Editing a nanobody against a Caulobacter Hpt domain

The surface this nanobody covers is formed by two helical stretches and a bit of adjoining loop on an Hpt domain-containing protein from an unclassified Caulobacter. It mixes small and nonpolar residues with acidic side chains and arginines.

Target: MSELEDRFEALKRRFAARCAEDLPVIERALADPKAVSAEDLRFVVHRLSGAAGTFGFAELSAAAGEADDLLVADKSVPPDVLGRVAELTGAVMRDFGT

Starting nanobody: EVQLVESGGGLVQTGGSLRLSCTASGSLFSFLVIGWYRQVPGTQYELVAGIGFLGGTFYEDSVKGRFTISRDNAKNTLYLQMNSLKPEDTGMYYCAGFLLITREWSWGQGTQVTVSS

Predicted complex (target, then binder):
């Protein structure tokens, strides 16, 4: 049990570390929508939504999922949605990673 | 609401350097995703460099290695160090940011950068 809990926390910390790579992509898309392709942005938010849900970050999973749904529907992601994803991604990094 | 004020523009020769500053009013600077945008007359705005609220930076390809963006949250100030300037860097430079907690944009008035050949 202790060993299983340690493995889960290690995976959670690795997720937080990947958030550090994802956050600048999301922020660039917010700051300059043309600089990040829909395909690249979709890959990031789709991965975030799934992984965040796995690790219990429900609000991030939902916000990233909203962005993913818009991109699947061939729509732009509004700044308030991207901003929410960025804010919540940053919170994960602050709380569980570097 | 955040007010942004740019300074540091001017006339320089090709190969020269300038440092732009952008000072924010109030206590909300640290919640901004903020950057520098430029416009050559008759063109659209383009992002030159940006920096996230946790310090992640991003740059337009044409300025990578020459420009450095930084922020000092204690001084509510955004900087752009511009080295190895080229005539194509000429334009009006704007400080602009998105405040994550209110989801609102703020723009400065701009500062002119002119690079002569």
């Amino acid at each position: 049990m202790s060993e299983l809990e340690d493995r889960f926390e290690a995976l959670k910390r690795r997720f937080a570390a990947r958030c550090a790579e994802d956050l600048p992509v999301i922020e660039r898309a917010l700051a300059d929508p043309k600089a990040v392709s829909a395909e690249d942005l979709r890959f990031v938010v789709h991965r975030l939504s799934g992984a965040a849900g796995t690790f219990g970050f429900a609000e991030l999973s939902a916000a990233a999922g909203e962005a993913d749904d818009l991109l699947v529907a061939d729509k732009s992601v509004p700044p308030d949605v991207l901003g929410r994803v960025a804010e919540l991604t940053g919170a994960v990094m602050r709380d569980f990673g570097t | 609401e955040v007010q942004l004020v740019e300074s540091g523009g001017g006339l320089v020769q090709t190969g020269g350097s300038l440092r732009l500053s952008c000072t924010a009013s109030g206590s909300l600077f640290s919640f901004l995703v903020i950057g520098w945008y430029r416009q050559v007359p008759g063109t659209q705005y383009e992002l030159v460099a940006g920096i996230g609220f946790l310090g992640g930076t991003f740059y337009e390809d044409s300025v990578k290695g020459r420009f450095t963006i930084s922020r000092d949250n204690a001084k509510n100030t955004l900087y752009l160090q511009m080295n190895s300037l080229k005539p194509e860097d000429t334009g009006m430079y704007y400080c602009a940011g998105f405040l994550l907690i209110t989801r609102e944009w703020s723009w400065g008035q701009g500062t002119q950068v002119t690079v002569s050949s």

All structures and outcomes here are computed, by comparing predicted interfaces, and none is measured. Numbering runs sequentially along each chain rather than following an antibody scheme. Every edit is to the binder, and each candidate is built on and compared with the running best, initially the starting nanobody.

L54M changes a CDR2 leucine that rests against target L23, G90 and M93. Does binding survive the edit intact?

Result: Yes, and it is predicted to improve, so L54M enters the running best. Methionine keeps target L23 and M93 and trades G90 for R94. Its longer, flexible chain probably reaches further while remaining nonpolar enough for this patch.

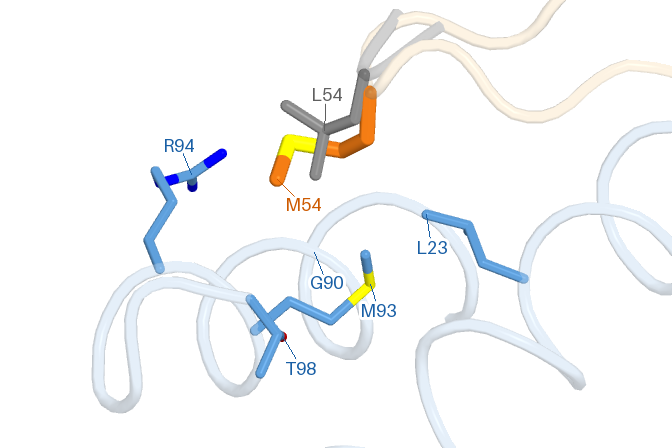
L54M, with the old side chain gray, the new one orange, and target L23, G90, M93 and R94 blue. Here and below, any dashes link polar atoms that lie close in one sampled model; the text counts only contacts that most of the models share.

G56K replaces a CDR2 glycine that only grazes target P24. How does it change affinity?

Result: It probably lowers it sharply, and the edit is dropped. The prediction gives no reliable pose, but there may be too little room for lysine, or the loop may need glycine's flexibility.

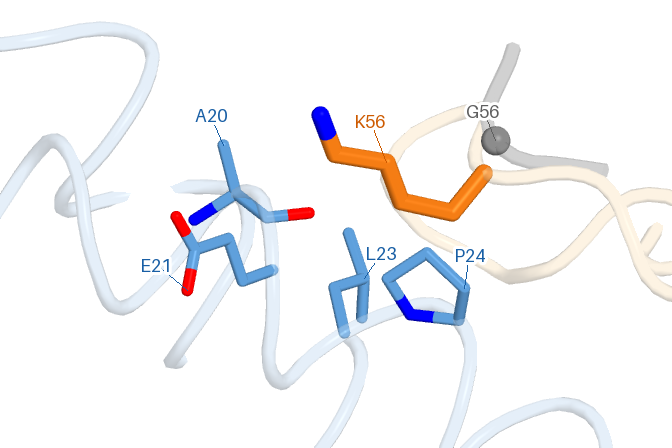
G56K laid onto the earlier pose, near target A20, E21, L23 and P24.

V33N+Y59W alters a CDR1 valine touching target E27 and L30, and a CDR2 tyrosine with a backbone hydrogen bond to target R28. Would I regret ordering this candidate?

Result: Probably; predicted binding gets far worse, and neither edit stays. The complex cannot be placed with confidence. A polar group beside target L30 or tryptophan's bulk could be responsible, and the pair cannot tell us which.

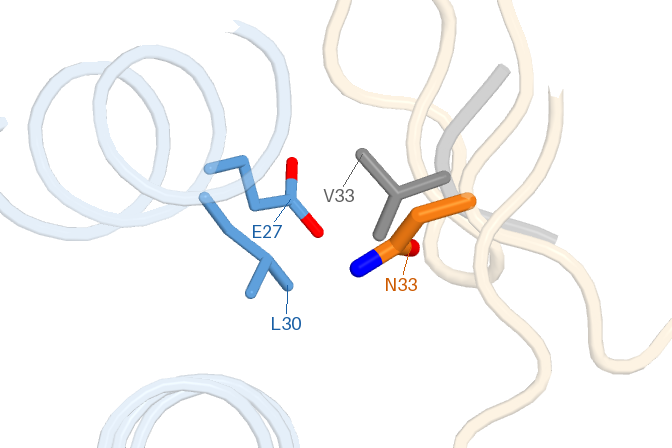
V33N beside target E27 and L30.

F58H changes a CDR2 phenylalanine lying across target E27, R28 and A31. How would you characterise the outcome?

Result: Severely impaired predicted binding, so F58 stays. No dependable pose emerges. The smaller, more polar ring may be a poor cover for the alanine and the carbon stems of its charged neighbours.

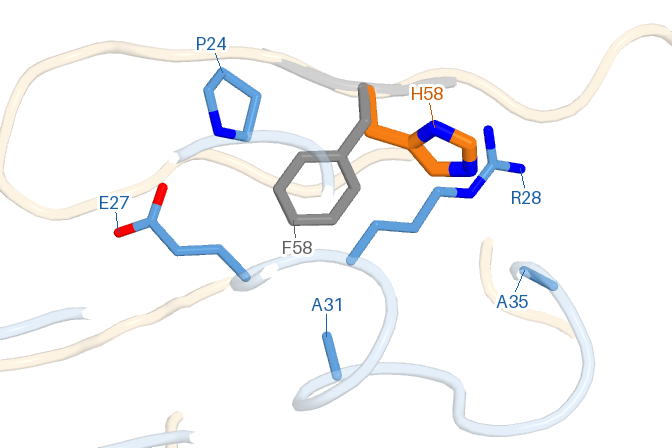
F58H laid onto the earlier pose, with target P24, E27, R28 and A31.

F53L replaces a CDR2 phenylalanine that contacts target L23, E27, A86, E87 and G90 and makes a backbone hydrogen bond to E27. Does the candidate gain or lose affinity?

Result: It is predicted to lose a great deal and is set aside. Its placement is uncertain. Binder F53 spans both helical stretches, and leucine may lack the broad, flat shape to do so.

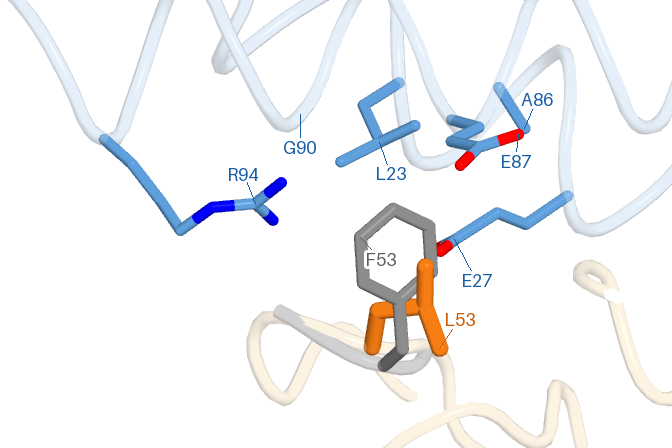
F53L among target L23, E27, A86, E87 and G90.

F53Y adds a hydroxyl to that same ring between the helices. Does binding survive intact?

Result: No, modelled binding weakens greatly, and F53 remains. Tyrosine keeps the backbone bond to target E27 and bonds to the backbone of E87, but now packs against E87 alone. Binder V33 loses target L30, while binder R103 gains target R84 and a salt bridge to E87. The new polar contacts apparently cannot repay the lost packing.

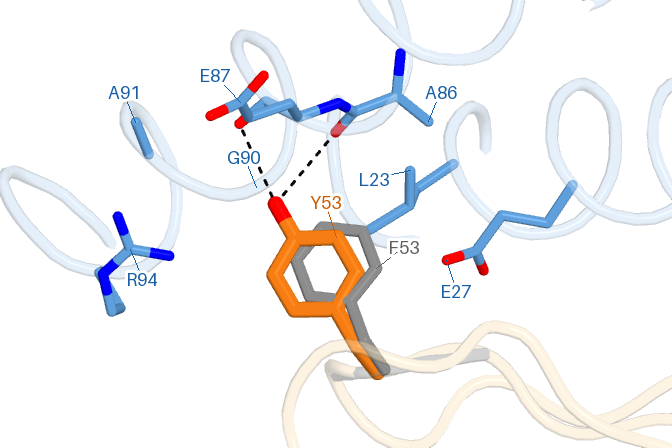
F53Y among target L23, E27, A86, E87 and G90.

R103Y replaces a CDR3 arginine that leans on target D80. How does it change affinity?

Result: It is expected to lower it steeply, so the running best stands. Tyrosine still touches target D80, but binder V33 loses target L30, and binder F53 loses packing with target E27 and G90. Removing a positive charge near acidic residues may unsettle the wider interface.

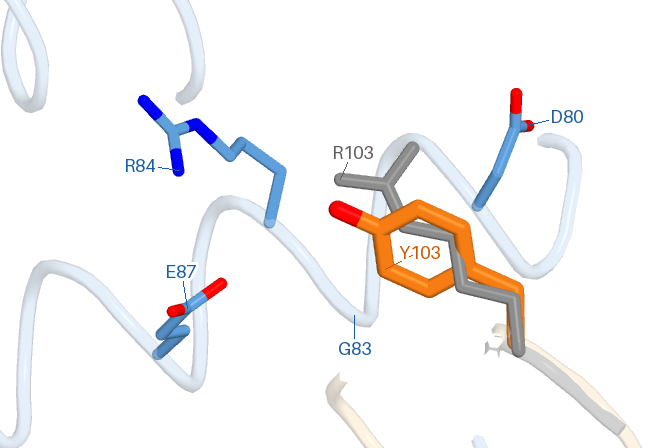
R103Y near target D80, G83, R84 and E87.

M54N changes the methionine that meets target L23, M93 and R94. Is this an order I would regret?

Result: Probably; computed binding is much worse, and M54 is kept. No trustworthy pose is found, but a short, polar amide seems ill suited to the target's leucine and methionine.

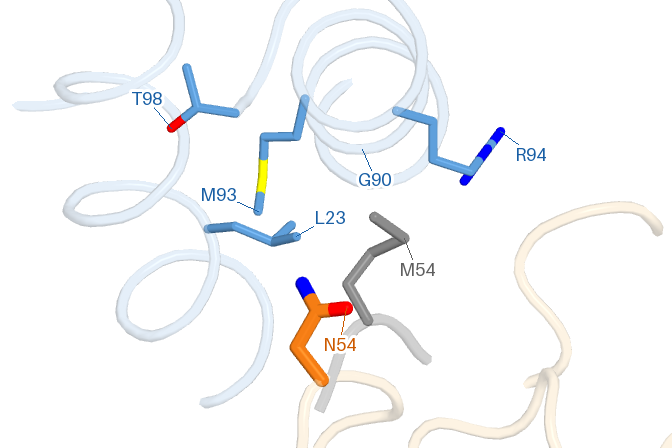
M54N near target L23, G90, M93 and R94.

F58L+L100F swaps the ring over target E27, R28 and A31 for leucine, and puts a ring in place of the CDR3 leucine touching target G83. How would you describe the binding outcome?

Result: Heavily impaired in the prediction, and both edits are discarded. With no settled pose and neither edit tried alone, lost coverage at position 58 cannot be separated from crowding at 100.

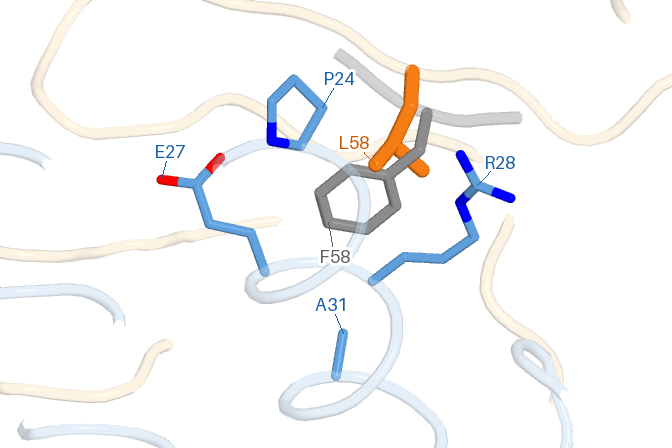
F58L beside target P24, E27, R28 and A31.

F53R puts arginine where phenylalanine touches target L23, E27, A86, E87 and G90. Is affinity gained or lost?

Result: Predicted affinity falls a long way, and the edit is rejected. The binding geometry is unresolved. Despite the nearby glutamates, the site seems to favor a flat, nonpolar ring, which also fits the leucine and tyrosine results.

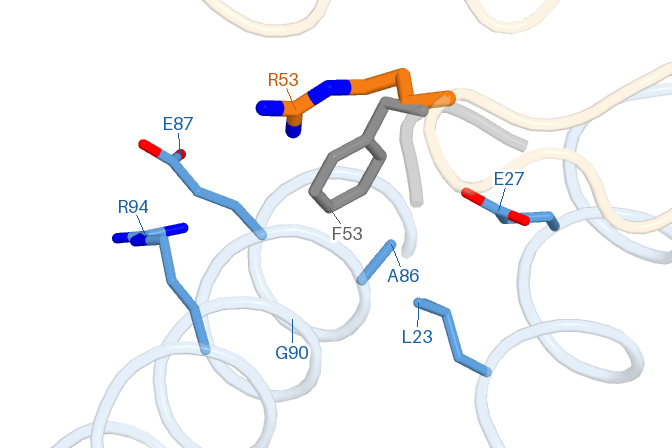
F53R among target L23, E27, A86, E87 and G90.

R103K exchanges the arginine against target D80 for lysine. Does binding come through intact?

Result: Yes, and modelled binding improves, so R103K joins L54M in the running best. Lysine still touches target D80. Binder L32 picks up target G83, A86 and E87, while binder V33 and F53 let go of target E27. Set beside the tyrosine result, this suggests that positive charge suits the site, though the contacts do not clearly explain lysine's edge over arginine.

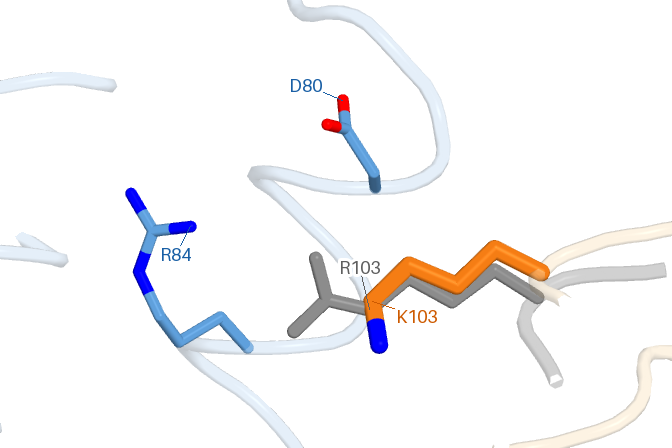
R103K beside target D80 and R84.

G52S gives a side chain to a CDR2 glycine that just brushes target E27. What happens to affinity?

Result: It probably drops sharply, and G52 stays. The prediction settles on no clear pose. Even serine may crowd the target or distort the loop carrying binder F53 and M54.

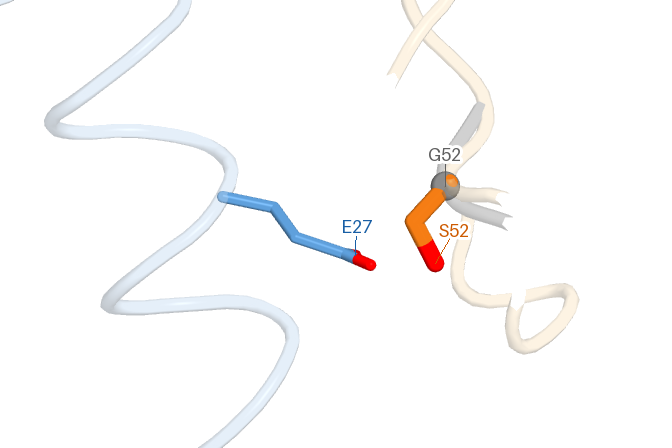
G52S laid onto the earlier pose, beside target E27.

G52S+L100I combines that serine near target E27 with an edit to the leucine now touching target E87. Would I regret ordering the pair?

Result: Probably; predicted binding is far worse, with no credible pose, and the running best is unchanged. G52S alone caused a large loss, so this says little about L100I.

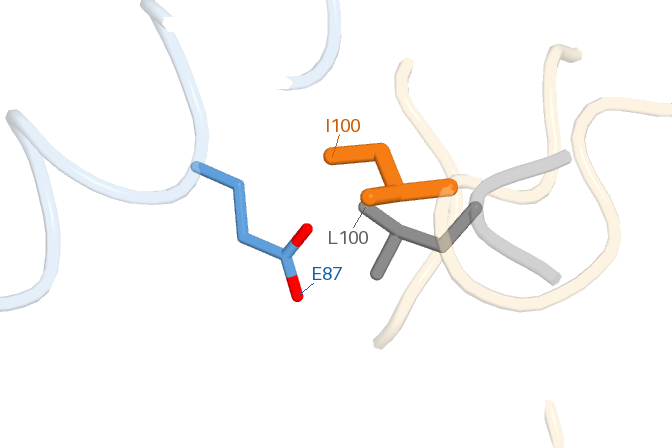
L100I laid onto the earlier pose, beside target E87.

M54Q replaces the methionine, which now contacts target L23, G90, M93 and R94. How would you characterise its effect?

Result: Greatly impaired computed binding, so M54 remains. Glutamine holds only target L23 and M93, and binder L32, V33 and F53 lose target E87, A31 and L23 respectively. Since glutamine is about as long as methionine, polarity is the likelier problem, as it may have been for asparagine.

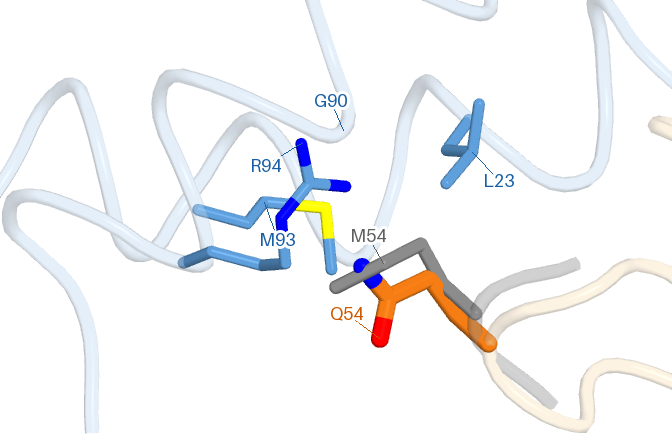
M54Q near target L23, G90, M93 and R94.

L100H puts histidine in place of the leucine against target E87. Does this candidate gain or lose affinity?

Result: It loses heavily in the prediction and is not kept. Its contacts cannot be assigned reliably. A rigid, polar ring may fit less well here than an aliphatic side chain.

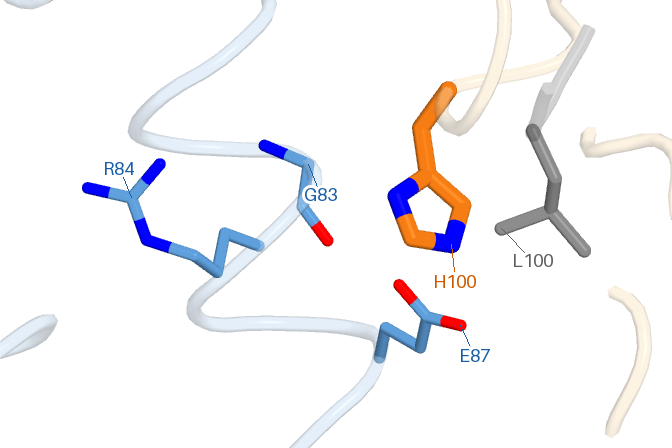
L100H laid onto the earlier pose, near target G83, R84 and E87.

V33I+L100I enlarges the valine now touching target L30 and A31, and moves the branch point of the leucine on target E87. Does binding survive both edits?

Result: Yes, and it is predicted to improve, so both are carried forward. Binder I33 contacts target E27 instead, and I100 keeps target E87. Binder F53 regains its packing and backbone bond with target E27, binder K103 adds target G83, and binder L32 leaves target G83, A86 and E87. Modest nonpolar reshaping may seat the loops better, but neither edit can be credited alone.

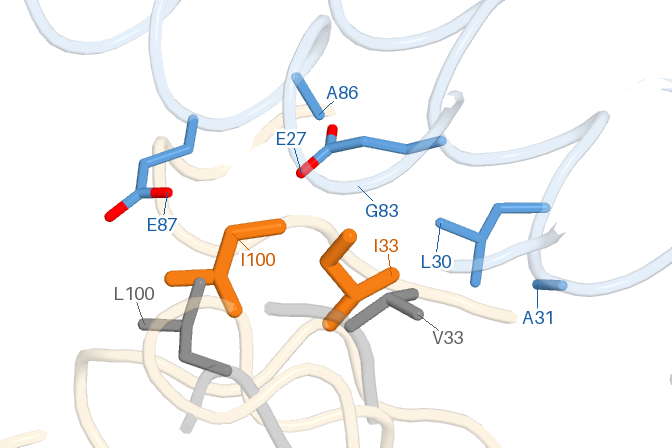
V33I+L100I with target E27, L30, A31, G83, A86 and E87.

The best design overall is V33I+L54M+L100I+R103K. It is predicted to bind far better than the start, with a confidently modelled interface.

Final nanobody: EVQLVESGGGLVQTGGSLRLSCTASGSLFSFLIIGWYRQVPGTQYELVAGIGFMGGTFYEDSVKGRFTISRDNAKNTLYLQMNSLKPEDTGMYYCAGFLIITKEWSWGQGTQVTVSS

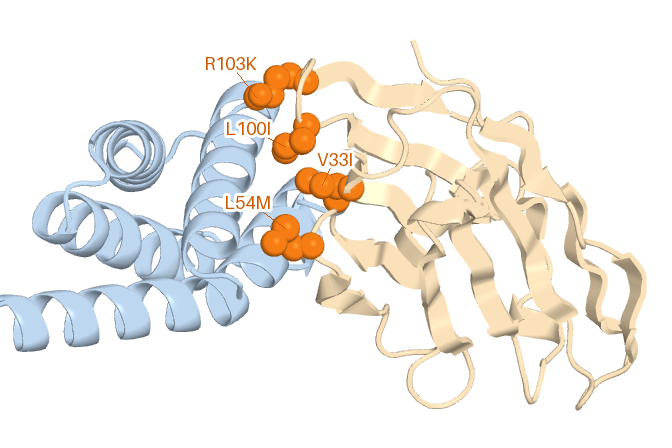
The final complex, with the target pale blue, the binder pale orange and the side chains that differ from the start as orange spheres.

Against this target, the predictions favor a nonpolar CDR2 core: phenylalanine at 53 spanning the helices, methionine at 54 against target L23, M93 and R94, and phenylalanine at 58 over target E27, R28 and A31. They also favor isoleucines at 33 and 100, taken as a pair, and lysine at 103, which in the final model touches target D80, G83 and R84 and forms a salt bridge with E87.

Around these, binder Y37 and Y59 hydrogen-bond to target A31 and R28, binder L47 meets target D32, and binder F98 and W105 cover target L30, though none of these was edited alone. The predictions favor keeping glycine at 52 and 56, and avoiding polar side chains at 53, 54, 58 and 100, leucine at 53 and tyrosine at 103.